Client: The target is a bacterial RNA polymerase sigma factor 70 region 4 type 2 domain-containing protein.

Target sequence: MNASDSNNADKYPLNTLTLKMYAYLDKQDNDSAQRTLDDIICLLTPPAKGCIHTHIHKPHLLEFEGEILNDLWLALWQNANRPSMRWNLSKGAVCQTWATGILHNKIKDRLRKEKRQNRMIYMATIKDDAKGMELTCTDPEPMVLEQLISMETTERVRSAIKKMPTKYREIFRLKHIDRMKSRDISLQTGISESTICKRLRKGEKILLDLLHNKWD

Starting minibinder: DDEDDEIMLRLLMDVAKKHGKNDPRLRRRIARILLALVQRNPGLLPIFARAVREDGDPFLARVYEAIAREMR

The two are predicted to dock like this:
């Protein structure tokens, strides 16, 4: 190990611990490798918890935090026992970035497991319409990421509707709930038809922008 | 509140009709948001049922049926 590798050990302690675990496994010293994994777990637990909390917003799904972490630890151990699956610097990322990618996959797997129960019901219900949904659908999309986007988008749309000025909300109610034509809304409110159309289009634009906006 | 949720429901349906026919990703996202909204506020389910019957849109009808079965 050269002096550059030693300096990087202080900056990237996970790199050093991971290579140490691999070295013990190559010597068939499983006890020392497992103790090194414990050190890796201690180092990774805080950022891994932060990553889980950033990506999972539903409180009942956060109950599975411990299970997701255990899946990560098992994957790190299994990958260490298969040399072709090991992290190394030639893969273009430091070990923590690589481990975070594994964590994202475990989060996705957990959300997919929860959705499979709902998906079986949903697919059974819409099988006759599957042609329209399959024309552009690549199976499987990253369902975990799409669900996280949908949960965040739902709350942003609710917030945007709550923050609308009262005059916009009243026009939307009259148009979409009471199903009034713009002329009748104009007669009832005293607001010109052109202003009513402008407000309806702005609300539609806001919603479309939120539905296309992936992340903030 | 319940009025805000109904406004959201009807705006999402309108966007799905106007913009979703040639945008399957938008339609899927709207379907997921409609599910989340009804799960949070189950009182929207009969309102959604009536709105779907009024609109006659086949995609929204299928979304309603899927959500209704999950809510049972």
């Amino acid at each position: 190990m050269n002096a550059s590798d030693s300096n990087n050990a202080d900056k990237y302690p996970l790199n050093t611990l991971t290579l140490k675990m691999y070295a013990y496994l190559d010597k068939q010293d499983n006890d020392s490798a497992q103790r090194t994994l414990d050190d890796i777990i201690c180092l990774l637990t805080p950022p891994a918890k932060g990553c889980i909390h950033t990506h999972i917003h539903k409180p009942h799904l956060l109950e599975f935090e411990g299970e997701i972490l255990n899946d990560l630890w098992l994957a790190l151990w299994q990958n260490a026992n298969r040399p072709s699956m090991r992290w190394n610097l030639s893969k273009g990322a430091v070990c923590q970035t690589w481990a975070t990618g594994i964590l994202h996959n475990k989060i996705k797997d957990r959300l997919r497991k929860e959705k499979r129960q709902n998906r079986m019901i949903y697919m059974a219900t819409i099988k006759d319409d599957a042609k329209g949904m399959e024309l552009t659908c690549t199976d499987p999309e990253p369902m975990v990421l799409e669900q996280l986007i949908s949960m965040e988008t739902t709350e942003r749309v609710r917030s945007a509707i709550k923050k609308m000025p009262t005059k916009y909300r009243e026009i939307f109610r009259l148009k979409h709930i009471d199903r009034m034509k713009s002329r009748d809304i104009s007669l009832q409110t005293g607001i010109s038809e052109s202003t009513i159309c402008k407000r309806l289009r702005k609300g539609e634009k806001i919603l479309l922008d939120l539905l296309h906006n992936k992340w903030d | 509140d319940d009025e805000d949720d109904e406004i959201m429901l009807r705006l999402l349906m309108d966007v799905a009709k106007k913009h979703g026919k040639n945008d399957p990703r938008l339609r899927r996202r709207i379907a997921r948001i409609l599910l989340a909204l009804v799960q949070r506020n189950p009182g929207l389910l009969p309102i959604f049922a009536r709105a779907v019957r009024e609109d006659g849109d086949p995609f929204l009808a299928r979304v309603y049926e899927a959500i209704a079965r999950e809510m049972r």

Consultant: All the structures and binding outcomes here are computed, not measured.

Client: The first design combines I33L, E54S and R62M. Binder Ile33 rests against target Thr153 and Thr154, Glu54 pairs with target Arg179, and Arg62 touches target Ile126. Is the target predicted to be held more firmly than by the starting baseline?

Consultant: No, less firmly. No reliable binding arrangement emerges, so the loss can't be traced to any one mutation. The baseline stays.

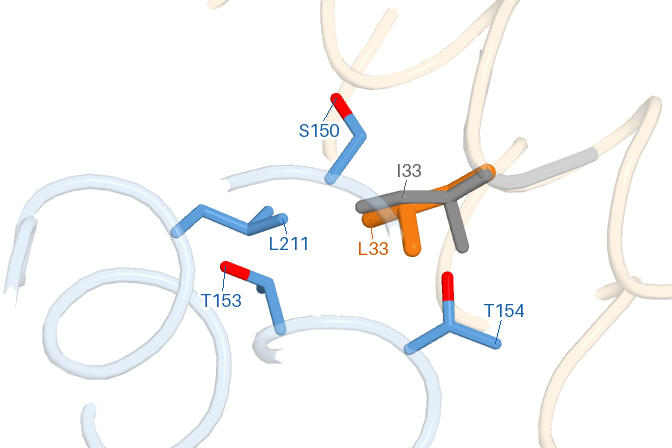
I33L laid onto the earlier pose near target Thr153 and Thr154, with the old side chain gray, the new one orange and target residues blue. These views use one predicted model apiece and draw its polar contacts as dashes; a bond that most other predictions lack is treated as absent in the text.

Client: Arg25, in the binder's second helix, has no lasting contact with the target. Is predicted binding lower or higher after R25E?

Consultant: Neither; essentially the same. The binder repositions, but Glu25 finds no partner either, which probably explains why reversing the charge matters little. It isn't kept.

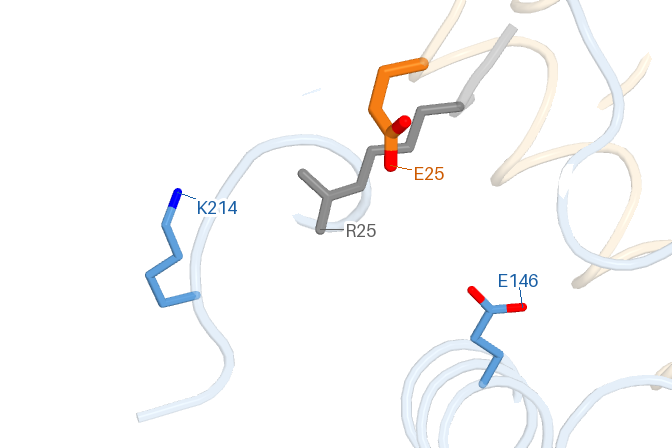
R25E with target Glu146 and Lys214.

Client: Binder Ile7 lies against target Ile177, Arg25 is free, and Arg29 hydrogen-bonds to the backbone of target Leu211. Would I7P, R25L and R29H together make a poorer binder?

Consultant: Yes, a far poorer one in the prediction, with no dependable placement. Proline may disrupt the first helix, and histidine may not match arginine's reach, but the effects can't be separated. We discard it.

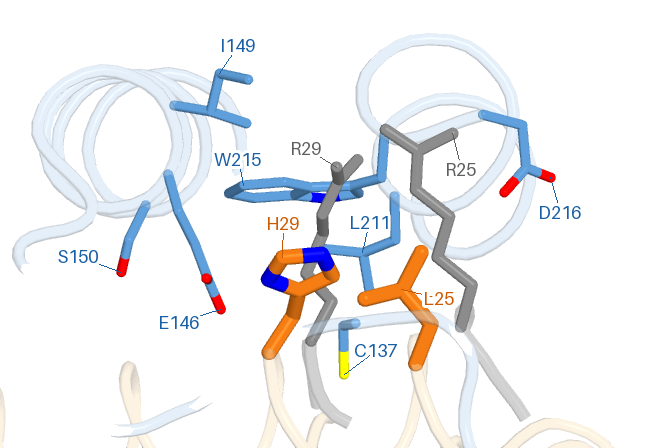
R29H and R25L with target Glu146, Leu211 and Trp215.

Client: Next come R29D, E54Q and E65L. Arg29 bonds to target Leu211, Glu54 pairs with target Arg179, and Glu65 has no regular partner. Up, down or flat?

Consultant: Predicted binding is down, and the binder's placement is uncertain, so the baseline holds. Aspartate cannot donate Arg29's hydrogen bond, a possible cause that this combination doesn't isolate.

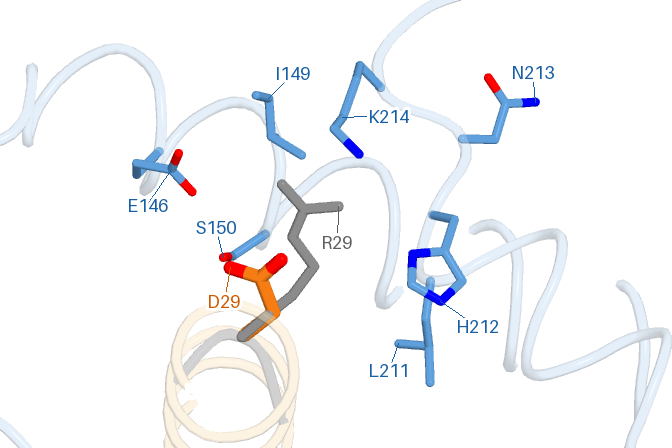
R29D laid onto the earlier pose near target Glu146, Leu211 and Asn213.

Client: Arg32, in the binder's second helix, only grazes target Ser150. I'm curious whether R32F holds the target more firmly than the baseline does.

Consultant: Yes, far more firmly, as modelled. The binder settles differently, with Phe32 against target Asn118, Ile121, Tyr122, Glu146 and Gln147. Binder Arg28 also gains contact with target Tyr122, Thr125 and Glu146. A flat, nonpolar ring probably fills the space between these target helices better than a flexible, charged chain. This becomes the baseline.

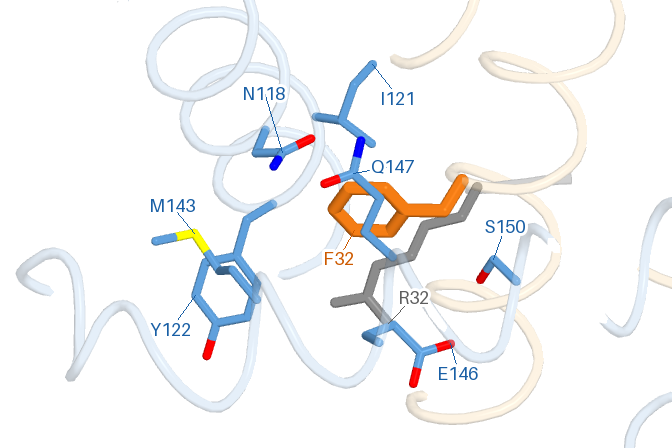
R32F with target Asn118, Ile121, Tyr122, Glu146 and Gln147.

Client: Binder Met8 nestles among target Thr154, Val157, Arg158 and Ile161, Arg25 skims target Trp215, and Arg69 touches target Met120. Is binding lower or higher with M8F, R25E and R69A?

Consultant: Much lower, by prediction, so none is kept. Phe8 retains methionine's neighbours, Glu25 has no partner, and Ala69 hardly reaches target Met120. Losing that packing might matter, but no mutation can be singled out.

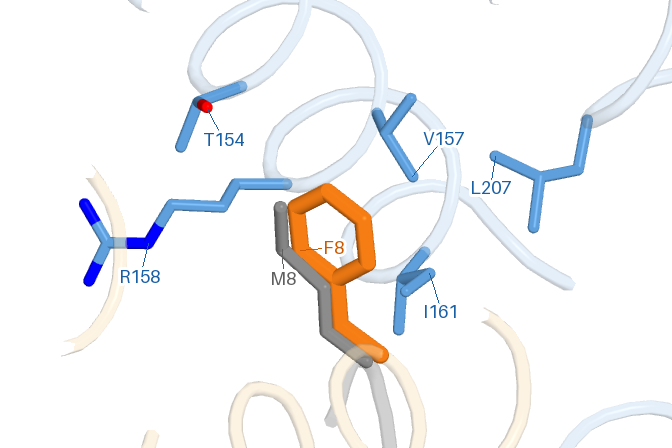
M8F with target Thr154, Val157, Arg158 and Ile161.

Client: Glu54, in the binder's third helix, forms a salt bridge with target Arg179. Suppose E54K were present. Would the binder be poorer?

Consultant: No, it is predicted to be about as good as before. Lys54 loses the contact, while binder Asp14 pairs with target Arg179 and hydrogen-bonds to target His176, perhaps compensating. The baseline keeps Glu54.

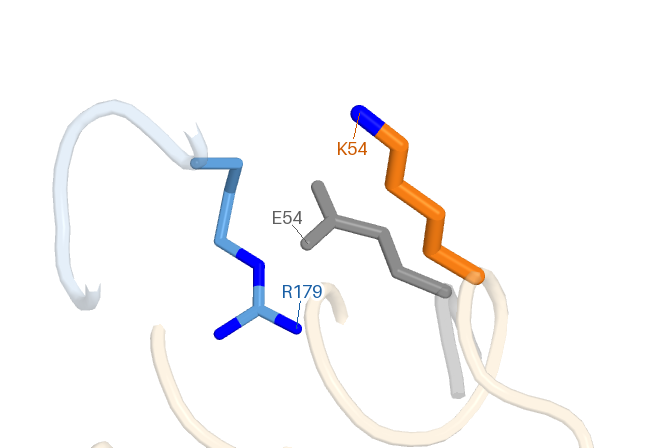
E54K with target Arg179.

Client: Binder His19 hydrogen-bonds to target Glu204 and touches Leu208. Arg27 pairs with target Asp128 and Asp129. Arg29 now pairs with target Glu146 and contacts Leu211 and Trp215. Up, down or flat after H19N, R27I and R29D?

Consultant: Sharply down in the prediction, with no trustworthy arrangement, so we drop it. Removing positive charges beside acidic target residues, and adding a negative one, is a plausible cause, though H19N may contribute.

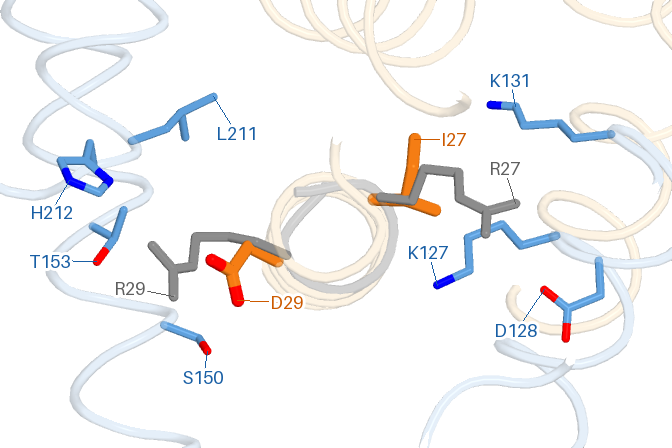
R29D and R27I with target Asp128, Ser150 and Leu211.

Client: Asp5, early in the binder's first helix, makes a salt bridge with target Arg158. Does D5Q give a firmer hold?

Consultant: No, the modelled hold is just as firm, and Asp5 stays. Gln5 lets go of the target. Water competes for exposed charges, which may be why this pair is worth little.

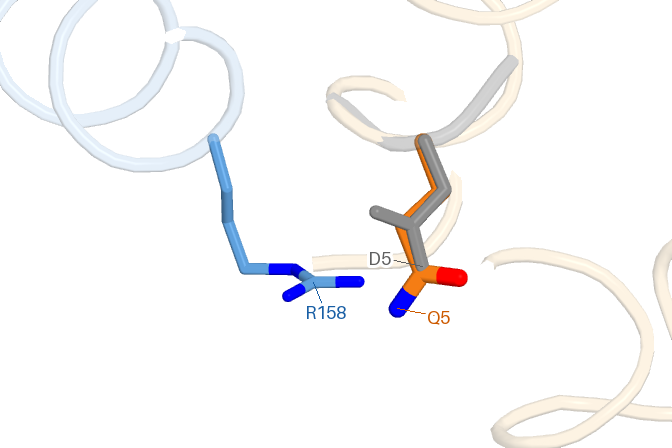
D5Q with target Arg158.

Client: Now R27G alone, at the second-helix arginine that pairs with target Asp128 and Asp129. Is binding lower or higher?

Consultant: Predicted binding is far lower. Gly27 reaches nothing on the target, and binder Arg62 loses contact with target Lys127. The acidic loop probably favors a positive partner, although glycine could also loosen the binder's helix. Arg27 stays.

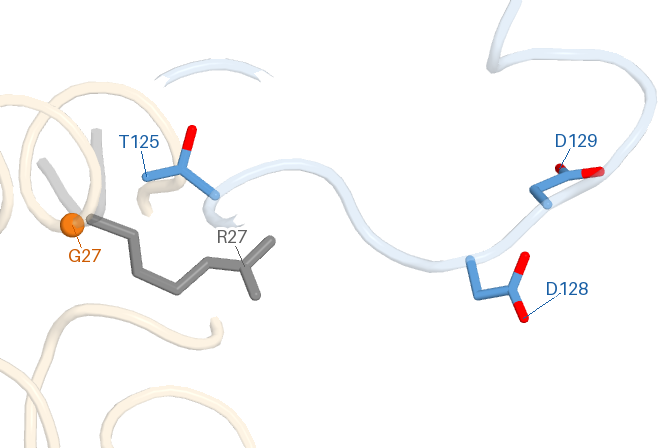
R27G with target Thr125, Asp128 and Asp129.

Client: Binder Arg25 just brushes target Trp215. Would R25Y make a poorer binder?

Consultant: No, about as good a one, as computed. Tyr25 makes no lasting contact with the tryptophan. As with glutamate, the position seems too peripheral to matter, and the baseline is unchanged.

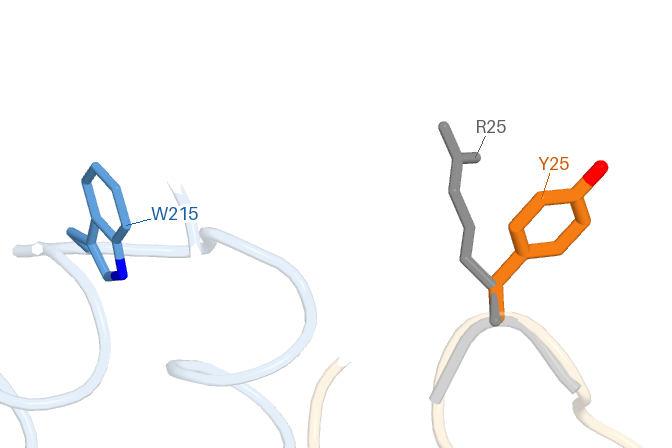
R25Y with target Trp215.

Client: Val63, in the binder's fourth helix, is only just in touch with target Ile121. Up, down or flat after V63T?

Consultant: Down, in the prediction. Thr63 sits clear of the target, and binder Gln39 loses its hydrogen bond to target Gln117. So faint an original contact hardly explains the result; perhaps the polar hydroxyl disturbs the binder's own packing. Val63 stays.

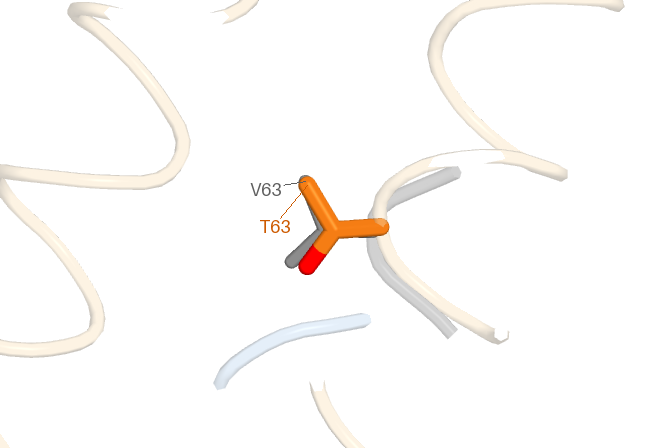
V63T, with no target residue close enough to draw.

Client: Consider M8F, K18R and A36I. Met8 lies among target Thr154, Val157, Arg158 and Ile161, Lys18 scarcely meets target Glu204, and Ala36 scarcely meets target Thr154. Is the target bound more firmly than by the baseline?

Consultant: Yes, the predicted hold is firmer. Phe8 keeps the same neighbours, Arg18 forms a salt bridge with target Glu204, and Ile36 fits against target Ser150, Met151 and Thr154. Longer side chains plausibly close gaps at 18 and 36, but no mutation earns the credit alone, and M8F has also appeared in a much weaker design. All three enter the baseline.

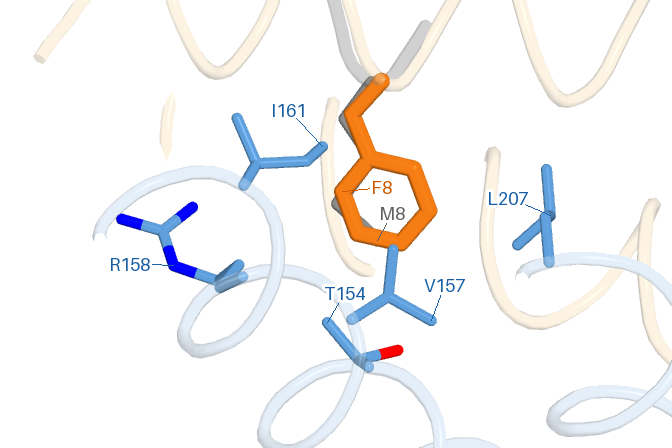
M8F with target Thr154, Val157, Arg158, Ile161 and Leu207.

Client: Binder Arg29 now lies along target Glu146, Ile149 and Leu211, pairing with Glu146 and hydrogen-bonding to Asn213 and the Leu211 backbone. Is binding lower or higher after R29K?

Consultant: Far lower, as modelled. Lys29 keeps only the interactions with target Leu211. Charge alone seems insufficient: arginine's broad guanidinium group can bond in several directions at once. That also fits the losses in designs carrying histidine or aspartate here. Arg29 stays.

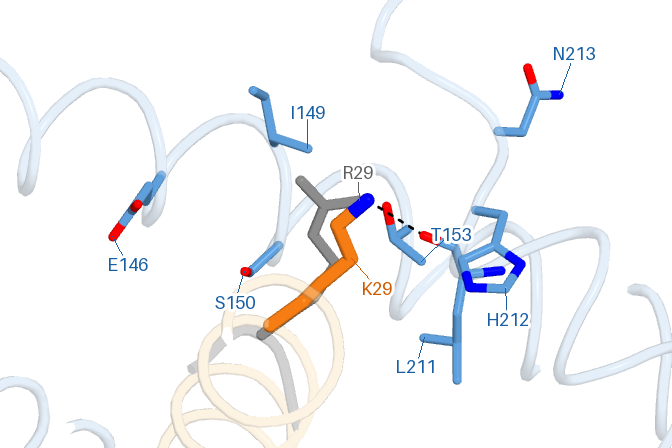
R29K with target Glu146, Ile149, Leu211 and Asn213.

Client: Leu26, in the binder's second helix, sits against target Leu208 and Leu211. Suppose it became L26I. Would that be a poorer binder?

Consultant: Yes, a poorer one is predicted. Ile26 keeps target Leu211 but trades Leu208 for His212, and binder Arg29 loses its bond to target Asn213. Branching nearer the backbone probably fits this nonpolar patch less well, so Leu26 remains.

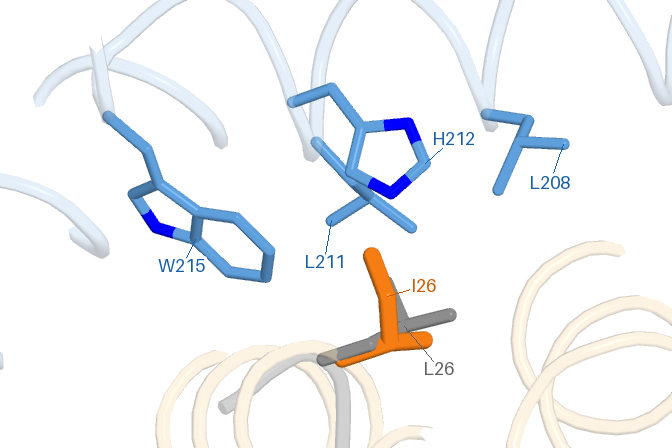
L26I with target Leu208, Leu211 and His212.

Client: Binder Glu54 still pairs with target Arg179. Up, down or flat after E54Q alone?

Consultant: Flat, by prediction, so it isn't adopted. Gln54 hydrogen-bonds to the same arginine. Since lysine is tolerated too, the salt bridge looks dispensable, and the other mutations are likelier culprits in the earlier combinations that changed Glu54.

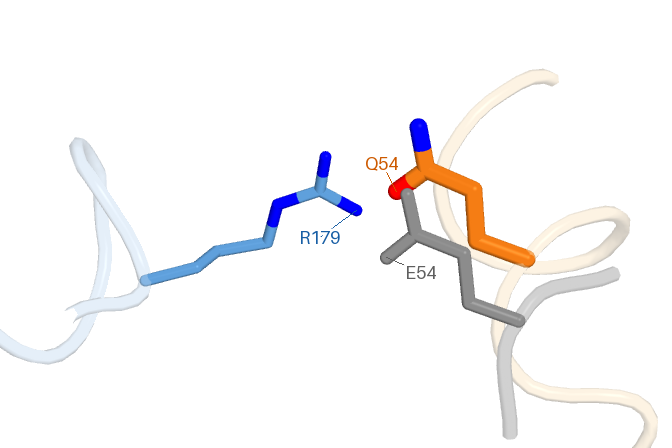
E54Q with target Arg179.

Client: Ala31, in the binder's second helix, touches target Ile121. Does A31S bind the target more firmly?

Consultant: No, just as firmly in the prediction. Ser31 loses that contact, which probably contributes little while binder Phe32 and Leu35 also cover target Ile121. Ala31 stays.

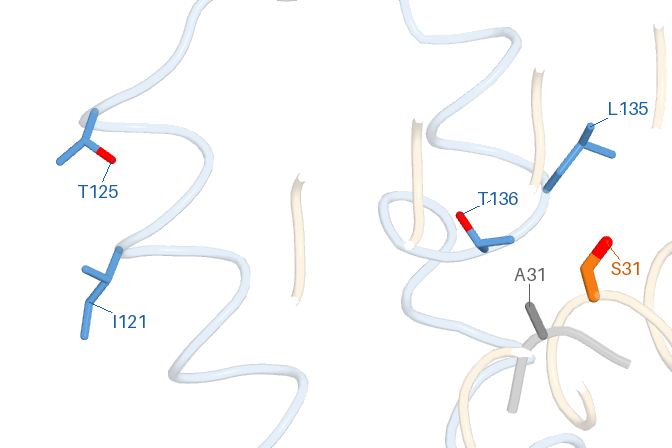
A31S with target Ile121 and Thr125.

Client: Which design is best overall?

Consultant: The one carrying M8F, K18R, R32F and A36I. It is predicted to bind far better than the start, with a confidently modelled interface.

Final sequence: DDEDDEIFLRLLMDVAKRHGKNDPRLRRRIAFILLILVQRNPGLLPIFARAVREDGDPFLARVYEAIAREMR

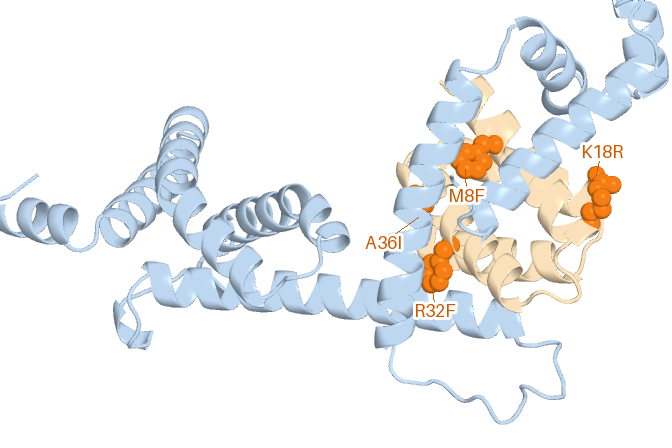
The final complex, with the target pale blue, the binder pale orange and side chains that differ from the start as orange spheres.

Client: What does this target want from a binder?

Consultant: The predictions favor a second helix with phenylalanine at 32, between target Ile121 and Glu146, arginine at 29, linking target Glu146 to Leu211 and Asn213, and leucine at 26, against target Leu208 and Leu211. They also favor arginine over glycine at 27, though its pairing with the target's acidic loop isn't a steady feature of the final model.

Support is weaker for Phe8 beside target Val157 and Ile161, Arg18 facing target Glu204, and Ile36 against target Met151, because these improve predicted binding only as a group. Binder positions 5, 25, 31 and 54 tolerate the single mutations tried, so not every salt bridge needs preserving.

The predictions argue against lysine at 29, glycine at 27, isoleucine at 26 and threonine at 63. At 26 and 29 especially, they favor a particular side-chain shape, and matching charge or hydrophobicity is not enough.